The target is the probable transcription termination protein NusA from Archaea, or possibly one domain of it.

Target sequence: MKVKLDADKIRKIALFEKVTGAAALDCVESQNGRKLTFVVKEGEVGKAIGKNGRKIRKFRQMLGKSVDIVEHSENPGDFIANVFSSINVKNVEVIDSGEGKIAKVDVDNSEKGKAVGRNGWNIKRARELLARHHGFADVSLT

Starting minibinder: DPGEYRVVEVELEDEEGKTKTFTVQVPKDEPPSPDNFTVELDKEQTELFRKLRDKFNELLAAQ

Folding the sequences together gives this model.
Amino acid sequence: MKVKLDADKIRKIALFEKVTGAAALDCVESQNGRKLTFVVKEGEVGKAIGKNGRKIRKFRQMLGKSVDIVEHSENPGDFIANVFSSINVKNVEVIDSGEGKIAKVDVDNSEKGKAVGRNGWNIKRARELLARHHGFADVSLT
Amino acid sequence: DPGEYRVVEVELEDEEGKTKTFTVQVPKDEPPSPDNFTVELDKEQTELFRKLRDKFNELLAAQ
Repeated sequence: MKVKLDADKIRKIALFEKVTGAAALDCVESQNGRKLTFVVKEGEVGKAIGKNGRKIRKFRQMLGKSVDIVEHSENPGDFIANVFSSINVKNVEVIDSGEGKIAKVDVDNSEKGKAVGRNGWNIKRARELLARHHGFADVSLT
Repeated sequence: DPGEYRVVEVELEDEEGKTKTFTVQVPKDEPPSPDNFTVELDKEQTELFRKLRDKFNELLAAQ
């Protein structure tokens, strides 16, 4: 799967890698510009965080922004679980149709608000990341 | 011509001597630079791009 990176994303990825030593495959920005999410190479999240969170804290201070890390996975289900790491994902069903792949993510009703996030920030992020890295046309909660 | 960009190809050679080709969009009206391009990367291309970033930028600037 190819990911389109403009110069701004590449600069942020380069700074992330310089500060943390961890490899990043992508960087997406929230609608309001206040949060960045880095997709980090599988197995390198610990390197990105650093001992006692030292590296990620330094990186956040340098940017003056909120920063989330999502571990990359070649397995779509594992990647979806990583994107929704703050909640318990019970199951992921992939429906592949002529209109594209759709991820149906099973979460408890009590956690659906958290999965969507205020103003839908998290579900919008999930749709962007899943489209970019696994070619999903949509993501819905069930 | 609907876009402000032109497509160029940048070639990097991996450690095994194999050529990897990168599809790059650059502005029509500006010289290519590290600040004005868009590139499409798969997993293998991302690894090579990371290792050879300086060489990539050098070859891009020559476009």

All structures and effects on binding described here were predicted by a model, not measured in a lab.

## Design 1: positions 37 and 40

The starting binder, the initial reference, received leucine in place of Phe37 and aspartate in place of Glu40. Phe37 had rested against NusA's Ala7 and Ile10, with a backbone hydrogen bond to that alanine, while Glu40 lay along NusA's Lys2 and Lys4. Computed binding went down sharply. No reliable complex emerged, so neither swap could be singled out.

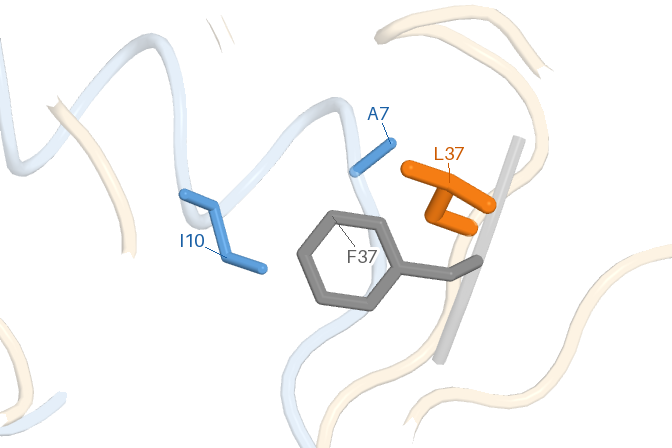
Leucine in place of Phe37 near target Ala7 and Ile10, with the old side chain gray, the new one orange and target residues blue. Here and below, any dashes link polar atoms that lie close in one sampled model; the text follows the consensus of the predictions, so the two can differ.

## Design 2: positions 45 and 47

Valine went in place of Gln45, which had grazed target Lys2, and asparagine in place of Glu47, which had formed a salt bridge with target Lys41. The design was predicted to bind far worse. Its placement was uncertain, though losing the charge pair may have contributed.

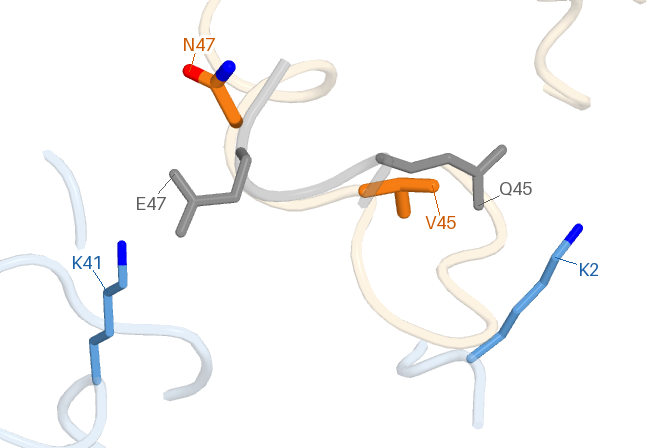
Asn47 and Val45 overlaid on the earlier pose, with target Lys2 and Lys41.

## Design 3: positions 37 and 41

Next came tyrosine in place of Phe37 and valine in place of Leu41, residues whose backbones had bonded to NusA's Ala7 and Val3, respectively. Together they were predicted to impair binding greatly. The model gave no dependable arrangement; one possibility is that tyrosine's hydroxyl sat poorly beside the target's nonpolar Ile10.

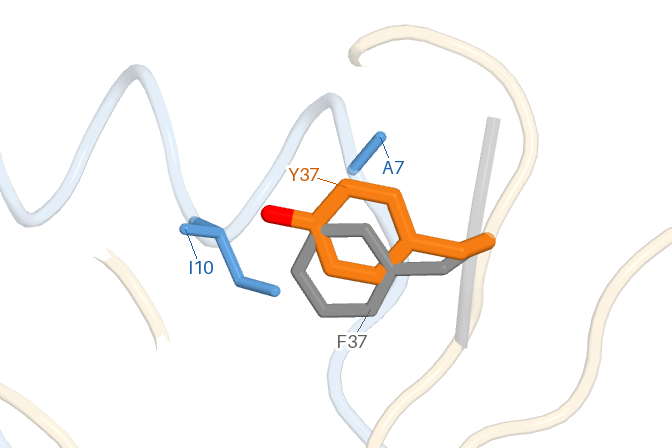
Tyrosine in place of Phe37, beside target Ala7 and Ile10.

## Design 4: positions 42 and 45

This design put isoleucine in place of Asp42 and tyrosine in place of Gln45. Both old residues had touched target Lys2, the glutamine only faintly. Computed binding fell steeply, leaving no trustworthy contacts. An acidic side chain may suit that lysine better than a greasy one.

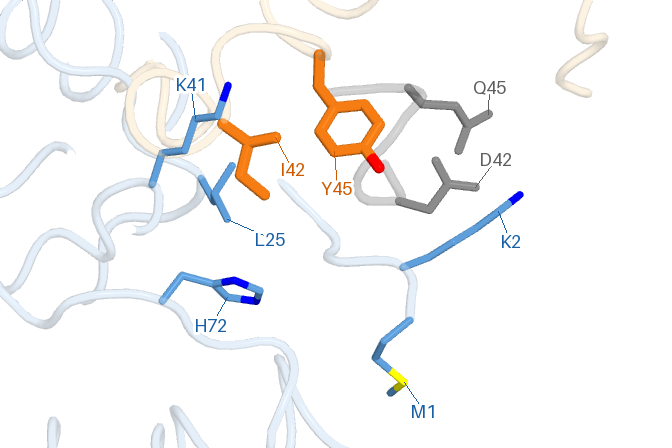
Ile42 and Tyr45 laid onto the earlier pose, with target residues including Met1, Lys2 and Leu25.

## Design 5: positions 33 and 35

A binder loop took tyrosine in place of Ser33, which had no lasting target contact, and glutamate in place of Asp35, the salt-bridge partner of NusA's Arg11. The result was predicted to bind much worse. Although the negative charge was preserved, the binder could not be placed reliably, and the cause stayed unclear.

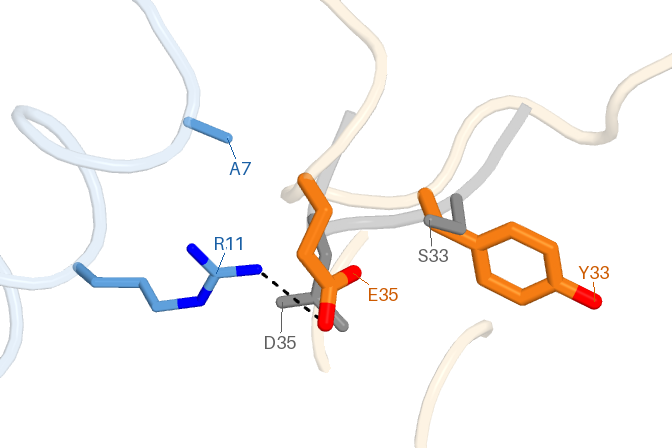
The swaps to Glu35 and Tyr33, with target Ala7 and Arg11.

## Design 6: positions 35 and 47

Asparagine in place of Asp35 and leucine in place of Glu47 changed the acids paired with target Arg11 and Lys41. Computed binding went down. The new interface was uncertain, but weaker attraction to those positive residues is a plausible reason.

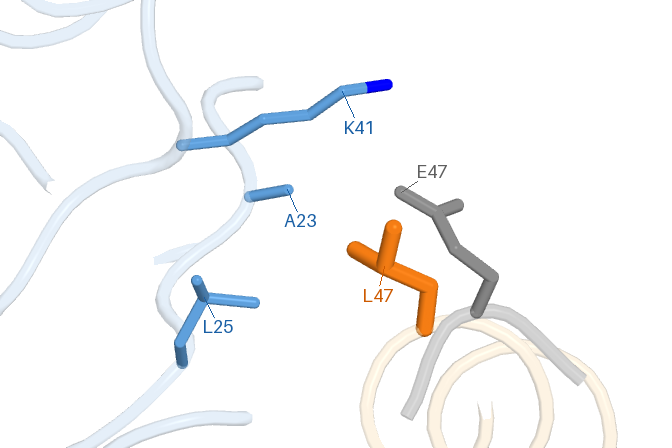
Leucine in place of Glu47, with target Ala23, Leu25 and Lys41.

## Design 7: positions 20 and 53

Histidine went in place of Lys20, which had no regular target contact, and tyrosine in place of Arg53, which had touched NusA's Ala14 and formed a salt bridge with its Glu17. The pair was predicted to improve binding, and this design became the reference.

His20 remained off the interface, while Tyr53 lay against target Ile10, Arg11 and Ala14. The binder's Pro34 gained a backbone hydrogen bond to target Arg11, and its Val39 met target Leu5 and Ile10. Broader packing on NusA's helix may have outweighed the lost salt bridge, though neither swap was tested alone.

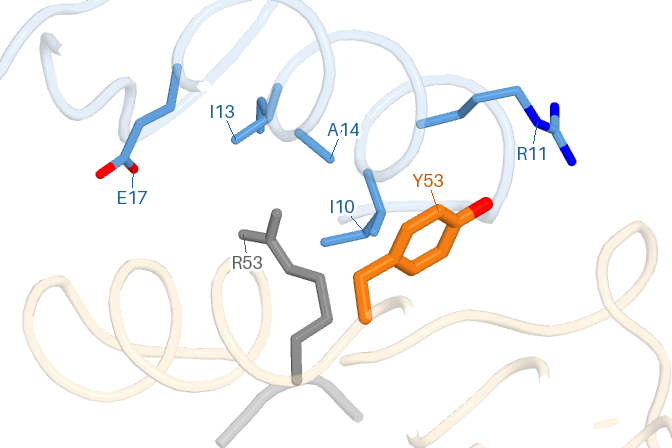
Tyrosine in place of Arg53, with target Ile10, Arg11, Ile13, Ala14 and Glu17.

## Design 8: positions 47 and 49

The binder's helix received aspartate in place of Glu47, the partner of target Lys41, and tyrosine in place of Phe49, which had leaned on target Ile10. Computed binding dropped a long way, with no convincing complex. A shorter acid might have missed the lysine, or the hydroxyl might have disturbed a nonpolar contact.

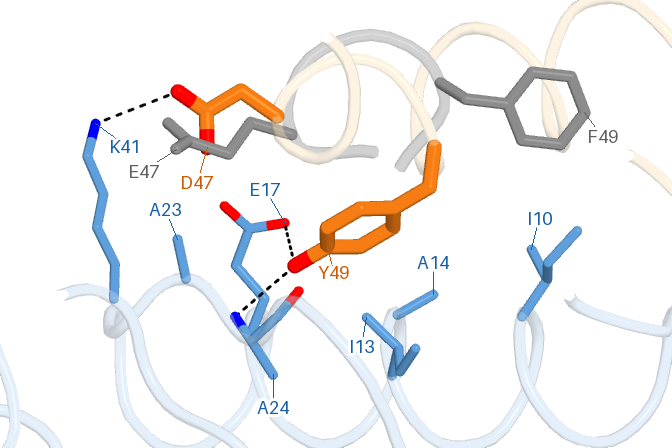
The swaps to Tyr49 and Asp47, with target residues including Ile10, Glu17 and Lys41.

## Design 9: positions 37 and 43

Here valine stood in place of Phe37, the ring against target Ala7 and Ile10, and isoleucine in place of Lys43, which had touched target Leu25 and paired with target Glu74. The design was predicted to bind worse. Ile43 contacted NusA's Leu25 and His72. Val37 kept the backbone hydrogen bond but lost the ring's packing, a likely part of the cost.

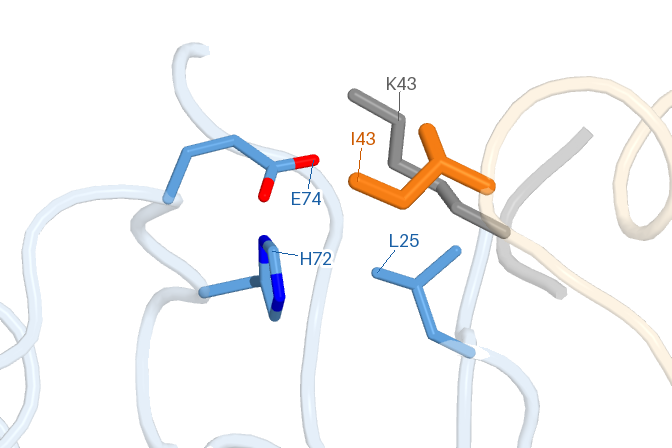
Isoleucine in place of Lys43, with target Leu25, His72 and Glu74.

## Design 10: positions 46 and 57

Histidine went in place of Thr46, which had rested on NusA's Leu25, and leucine in place of Asn57, which had no persistent target contact. Computed binding went up, and both swaps were carried into the new reference.

His46 still lay against target Leu25 and added a hydrogen bond to its backbone, while Leu57 stayed out of the interface. The binder's Leu41 reached target Leu5, although the salt bridge to target Lys41 disappeared. Histidine's ability to both pack and hydrogen bond may have helped, as may leucine's preference for helices.

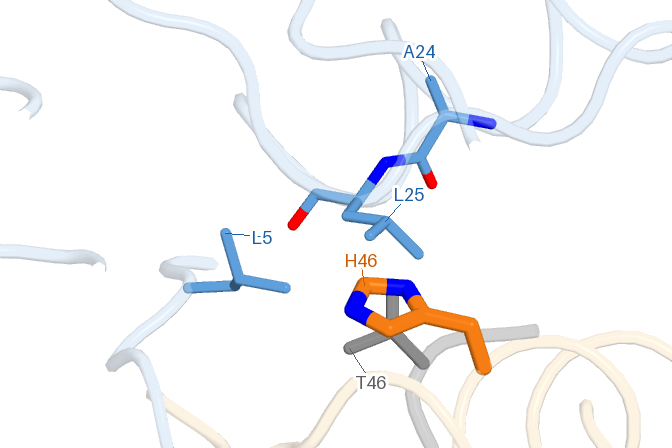
Histidine in place of Thr46, with target Leu5, Ala24 and Leu25.

## Design 11: positions 39 and 46

Leucine in place of Val39 came with valine in place of His46. Val39 had bonded to target Leu5's backbone and touched target Ile10; His46 had engaged target Leu25. Predicted binding was about unchanged. Leu39 kept the same contacts, while Val46 lost the hydrogen bond but touched NusA's Leu5 and Leu25, so nonpolar packing perhaps compensated. Neither swap was kept.

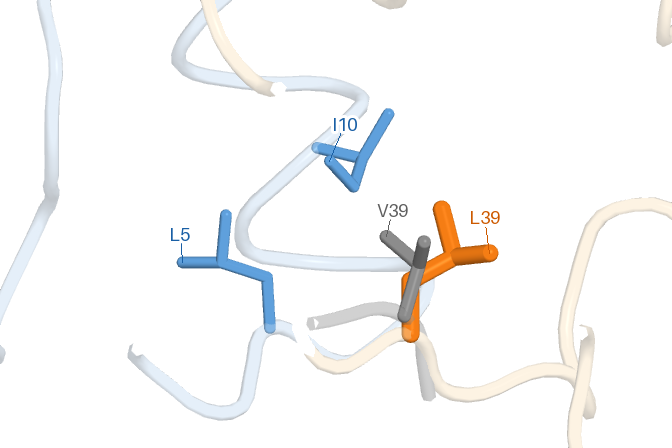
Leucine in place of Val39, with target Leu5 and Ile10.

## Design 12: positions 39 and 41

Leucine in place of Val39, beside target Ile10, returned with glutamate in place of Leu41, which had touched NusA's Leu5 and bonded to its Val3 backbone. This combination was predicted to impair binding severely and gave no credible pose. Since Leu39 had just been tolerated, the likelier cause was a charge next to the target's nonpolar strand residues.

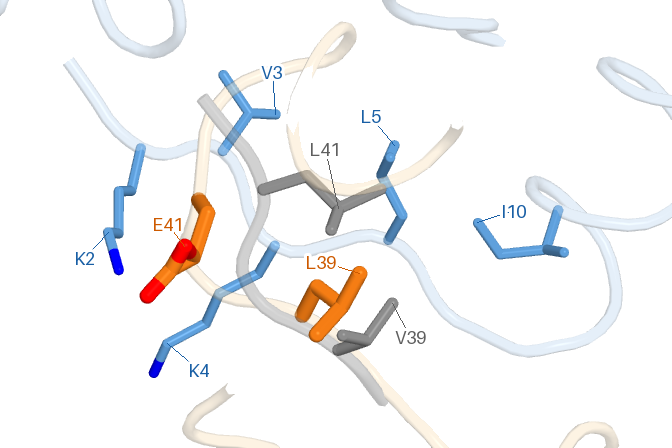
Glu41 and Leu39 overlaid on the earlier pose, with target residues including Val3, Leu5 and Ile10.

## Design 13: positions 25 and 37

Aspartate went in place of the binder's Gln25, which had brushed target Lys4, and histidine in place of Phe37, the neighbor of target Ala7 and Ile10. The design was predicted to bind far worse. Its contacts were unresolved, but a more polar ring may have been a poor match for that hydrophobic patch.

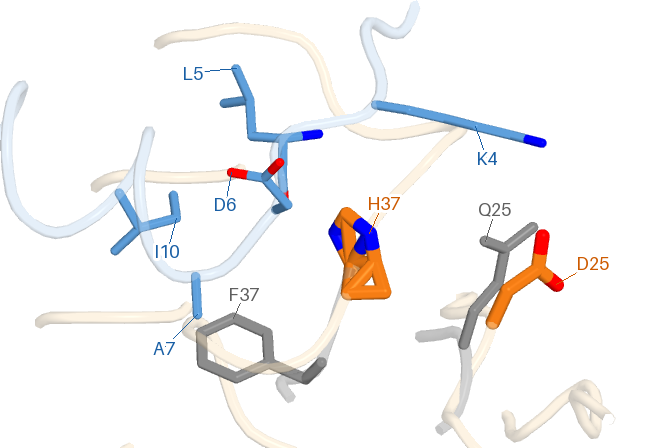
His37 and Asp25 laid onto the earlier pose, with target residues including Lys4, Ala7 and Ile10.

## Design 14: positions 25 and 37 again

The same sites took tyrosine in place of Gln25, near target Lys4, and isoleucine in place of Phe37, on target Ala7 and Ile10. Computed binding went far down. Tyr25 settled against the lysine, while Ile37 retained only the backbone hydrogen bond, suggesting that position 37 needed phenylalanine's shape as well as its hydrophobicity.

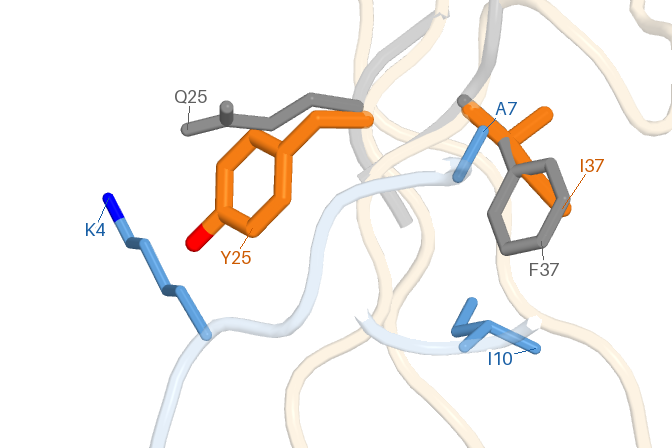
The swaps to Ile37 and Tyr25, with target Lys4, Ala7 and Ile10.

## Design 15: positions 40 and 42

Proline in place of Glu40 accompanied valine in place of Asp42. Both acids had contacted NusA's Lys2, and Glu40 also its Lys4. The swaps were predicted to impair binding heavily, and no clear complex formed. Proline could have distorted the binder's pairing strand, and removing the acids could have reduced attraction to the lysines.

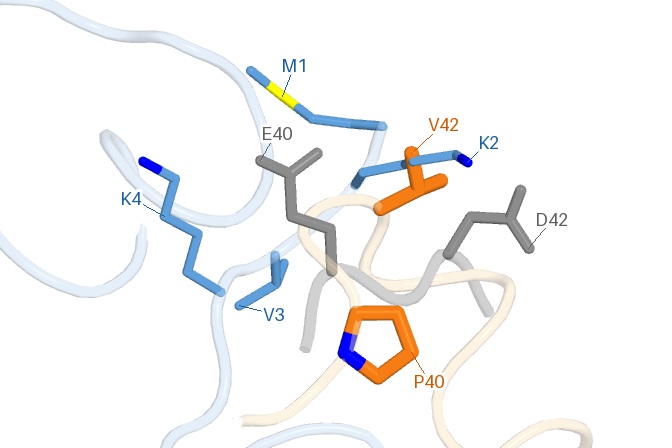
Pro40 and Val42 overlaid on the earlier pose, with target Met1 through Lys4.

## Design 16: positions 35 and 43

Phenylalanine went in place of Asp35 and threonine in place of Lys43, the salt-bridge partners of target Arg11 and Glu74. Computed binding held roughly steady, and the reference stayed. Phe35 lay against NusA's Arg11 and Thr43 against its Leu25. Both salt bridges appeared dispensable, perhaps because new packing offset their loss.

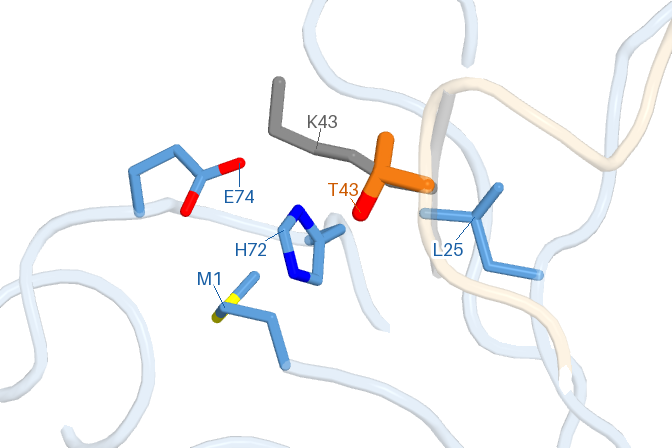
Threonine in place of Lys43, with target Met1, Leu25, His72 and Glu74.

## Design 17: positions 37 and 40 again

This design combined leucine in place of Phe37, which had covered target Ala7 and Ile10, with tyrosine in place of Glu40, which had flanked target Lys2 and Lys4. It was predicted to bind much worse. There were no reliable contacts to explain why, but the result matched every other replacement of Phe37.

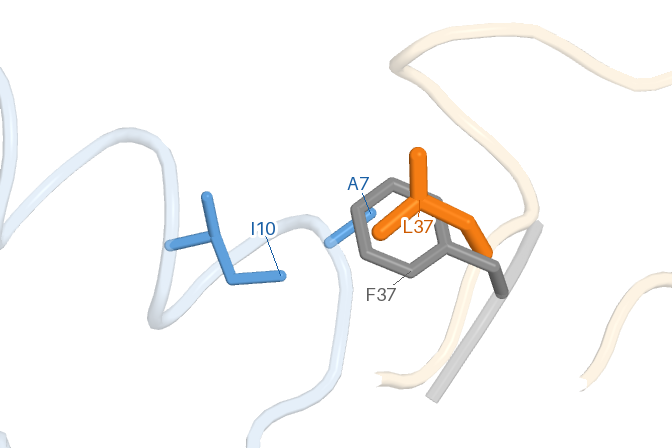
Leucine in place of Phe37, with target Ala7 and Ile10.

## Design 18: positions 46 and 52

Threonine returned in place of His46, the hydrogen-bond partner of target Leu25, alongside alanine in place of Leu52, which had no consistent target contact. Computed binding went down. Thr46 touched target Leu25 without the hydrogen bond, and without the extra contact to target Leu5 that valine had made. That may explain the decline, though Ala52 could also have loosened the binder's fold.

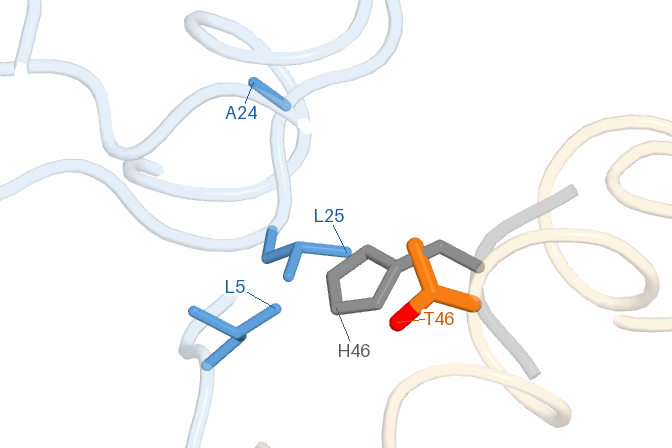
Threonine in place of His46, with target Leu5, Ala24 and Leu25.

## Design 19: positions 43 and 53

Glutamate went in place of Lys43, which had touched target Leu25 and paired with target Glu74, and arginine in place of Tyr53, by then resting only on target Ile10. The design was predicted to bind better and became the reference.

Arg53 contacted NusA's Ile10 and Ala14 and restored the salt bridge to its Glu17, while the binder's Glu47 paired again with target Lys41. Glu43 sat near the like-charged target Glu74, which did not explain a gain. The recovered salt bridges may have outweighed that repulsion, but the two swaps' effects could not be separated.

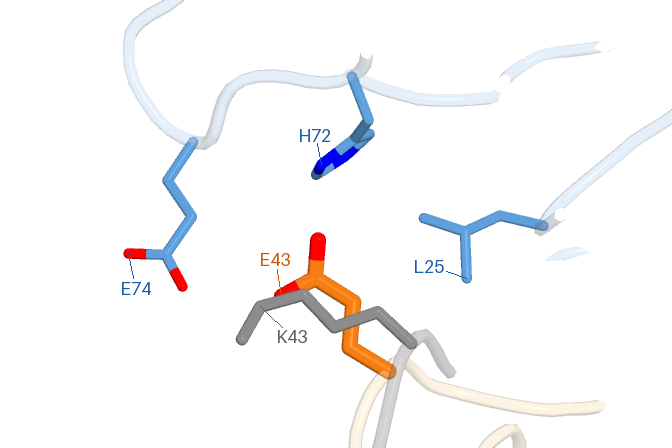
Glutamate in place of Lys43, with target Leu25, His72 and Glu74.

## What NusA wants from a binder

Design 19 was the best overall and was predicted to bind far better than the start. It carried His20, Glu43, His46 and Leu57, with the original arginine back at 53.

Final sequence: DPGEYRVVEVELEDEEGKTHTFTVQVPKDEPPSPDNFTVELDEEQHELFRKLRDKFLELLAAQ

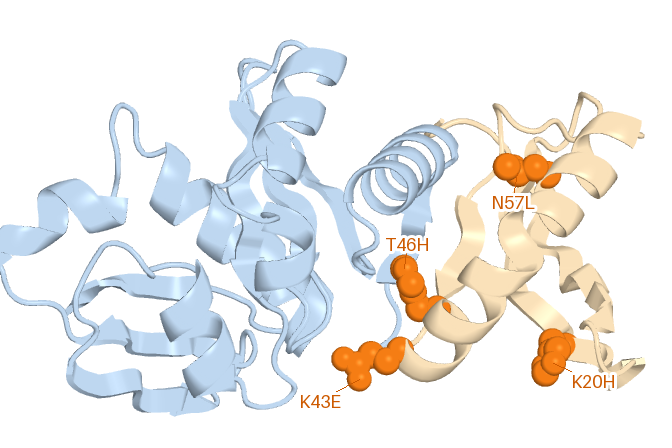
The whole final complex, with NusA pale blue, the binder pale orange and side chains that differ from the start as orange spheres.

The predictions favored a binder that paired with NusA's backbone, joining binder positions 37, 39 and 41 to target Ala7, Leu5 and Val3. The preferred side chains there were nonpolar: phenylalanine at 37, valine or leucine at 39 and leucine at 41. Together with the binder's Phe49, positions 37 and 39 gathered around target Ile10.

Around that core, the predictions favored acids at binder positions 40 and 42, near target Lys2, and glutamate at 47, facing target Lys41, although that salt bridge came and went. The binder's Arg50, never varied, paired with target Glu17. Arginine and tyrosine at 53 each featured in an improvement, both times reaching target Ile10. Position 46 suited a residue resting on target Leu25 with an additional contact: valine reached target Leu5, while histidine bonded to the target backbone, at Ala24 in the final model. Positions 35 and 43 could do without their salt bridges.

The predictions argued against replacing Phe37, adding a hydroxyl to Phe49, putting a charge at 41 or proline at 40, and shortening or neutralizing Glu47. Because swaps always came in pairs, these remain inferences, with the most consistent support for keeping Phe37.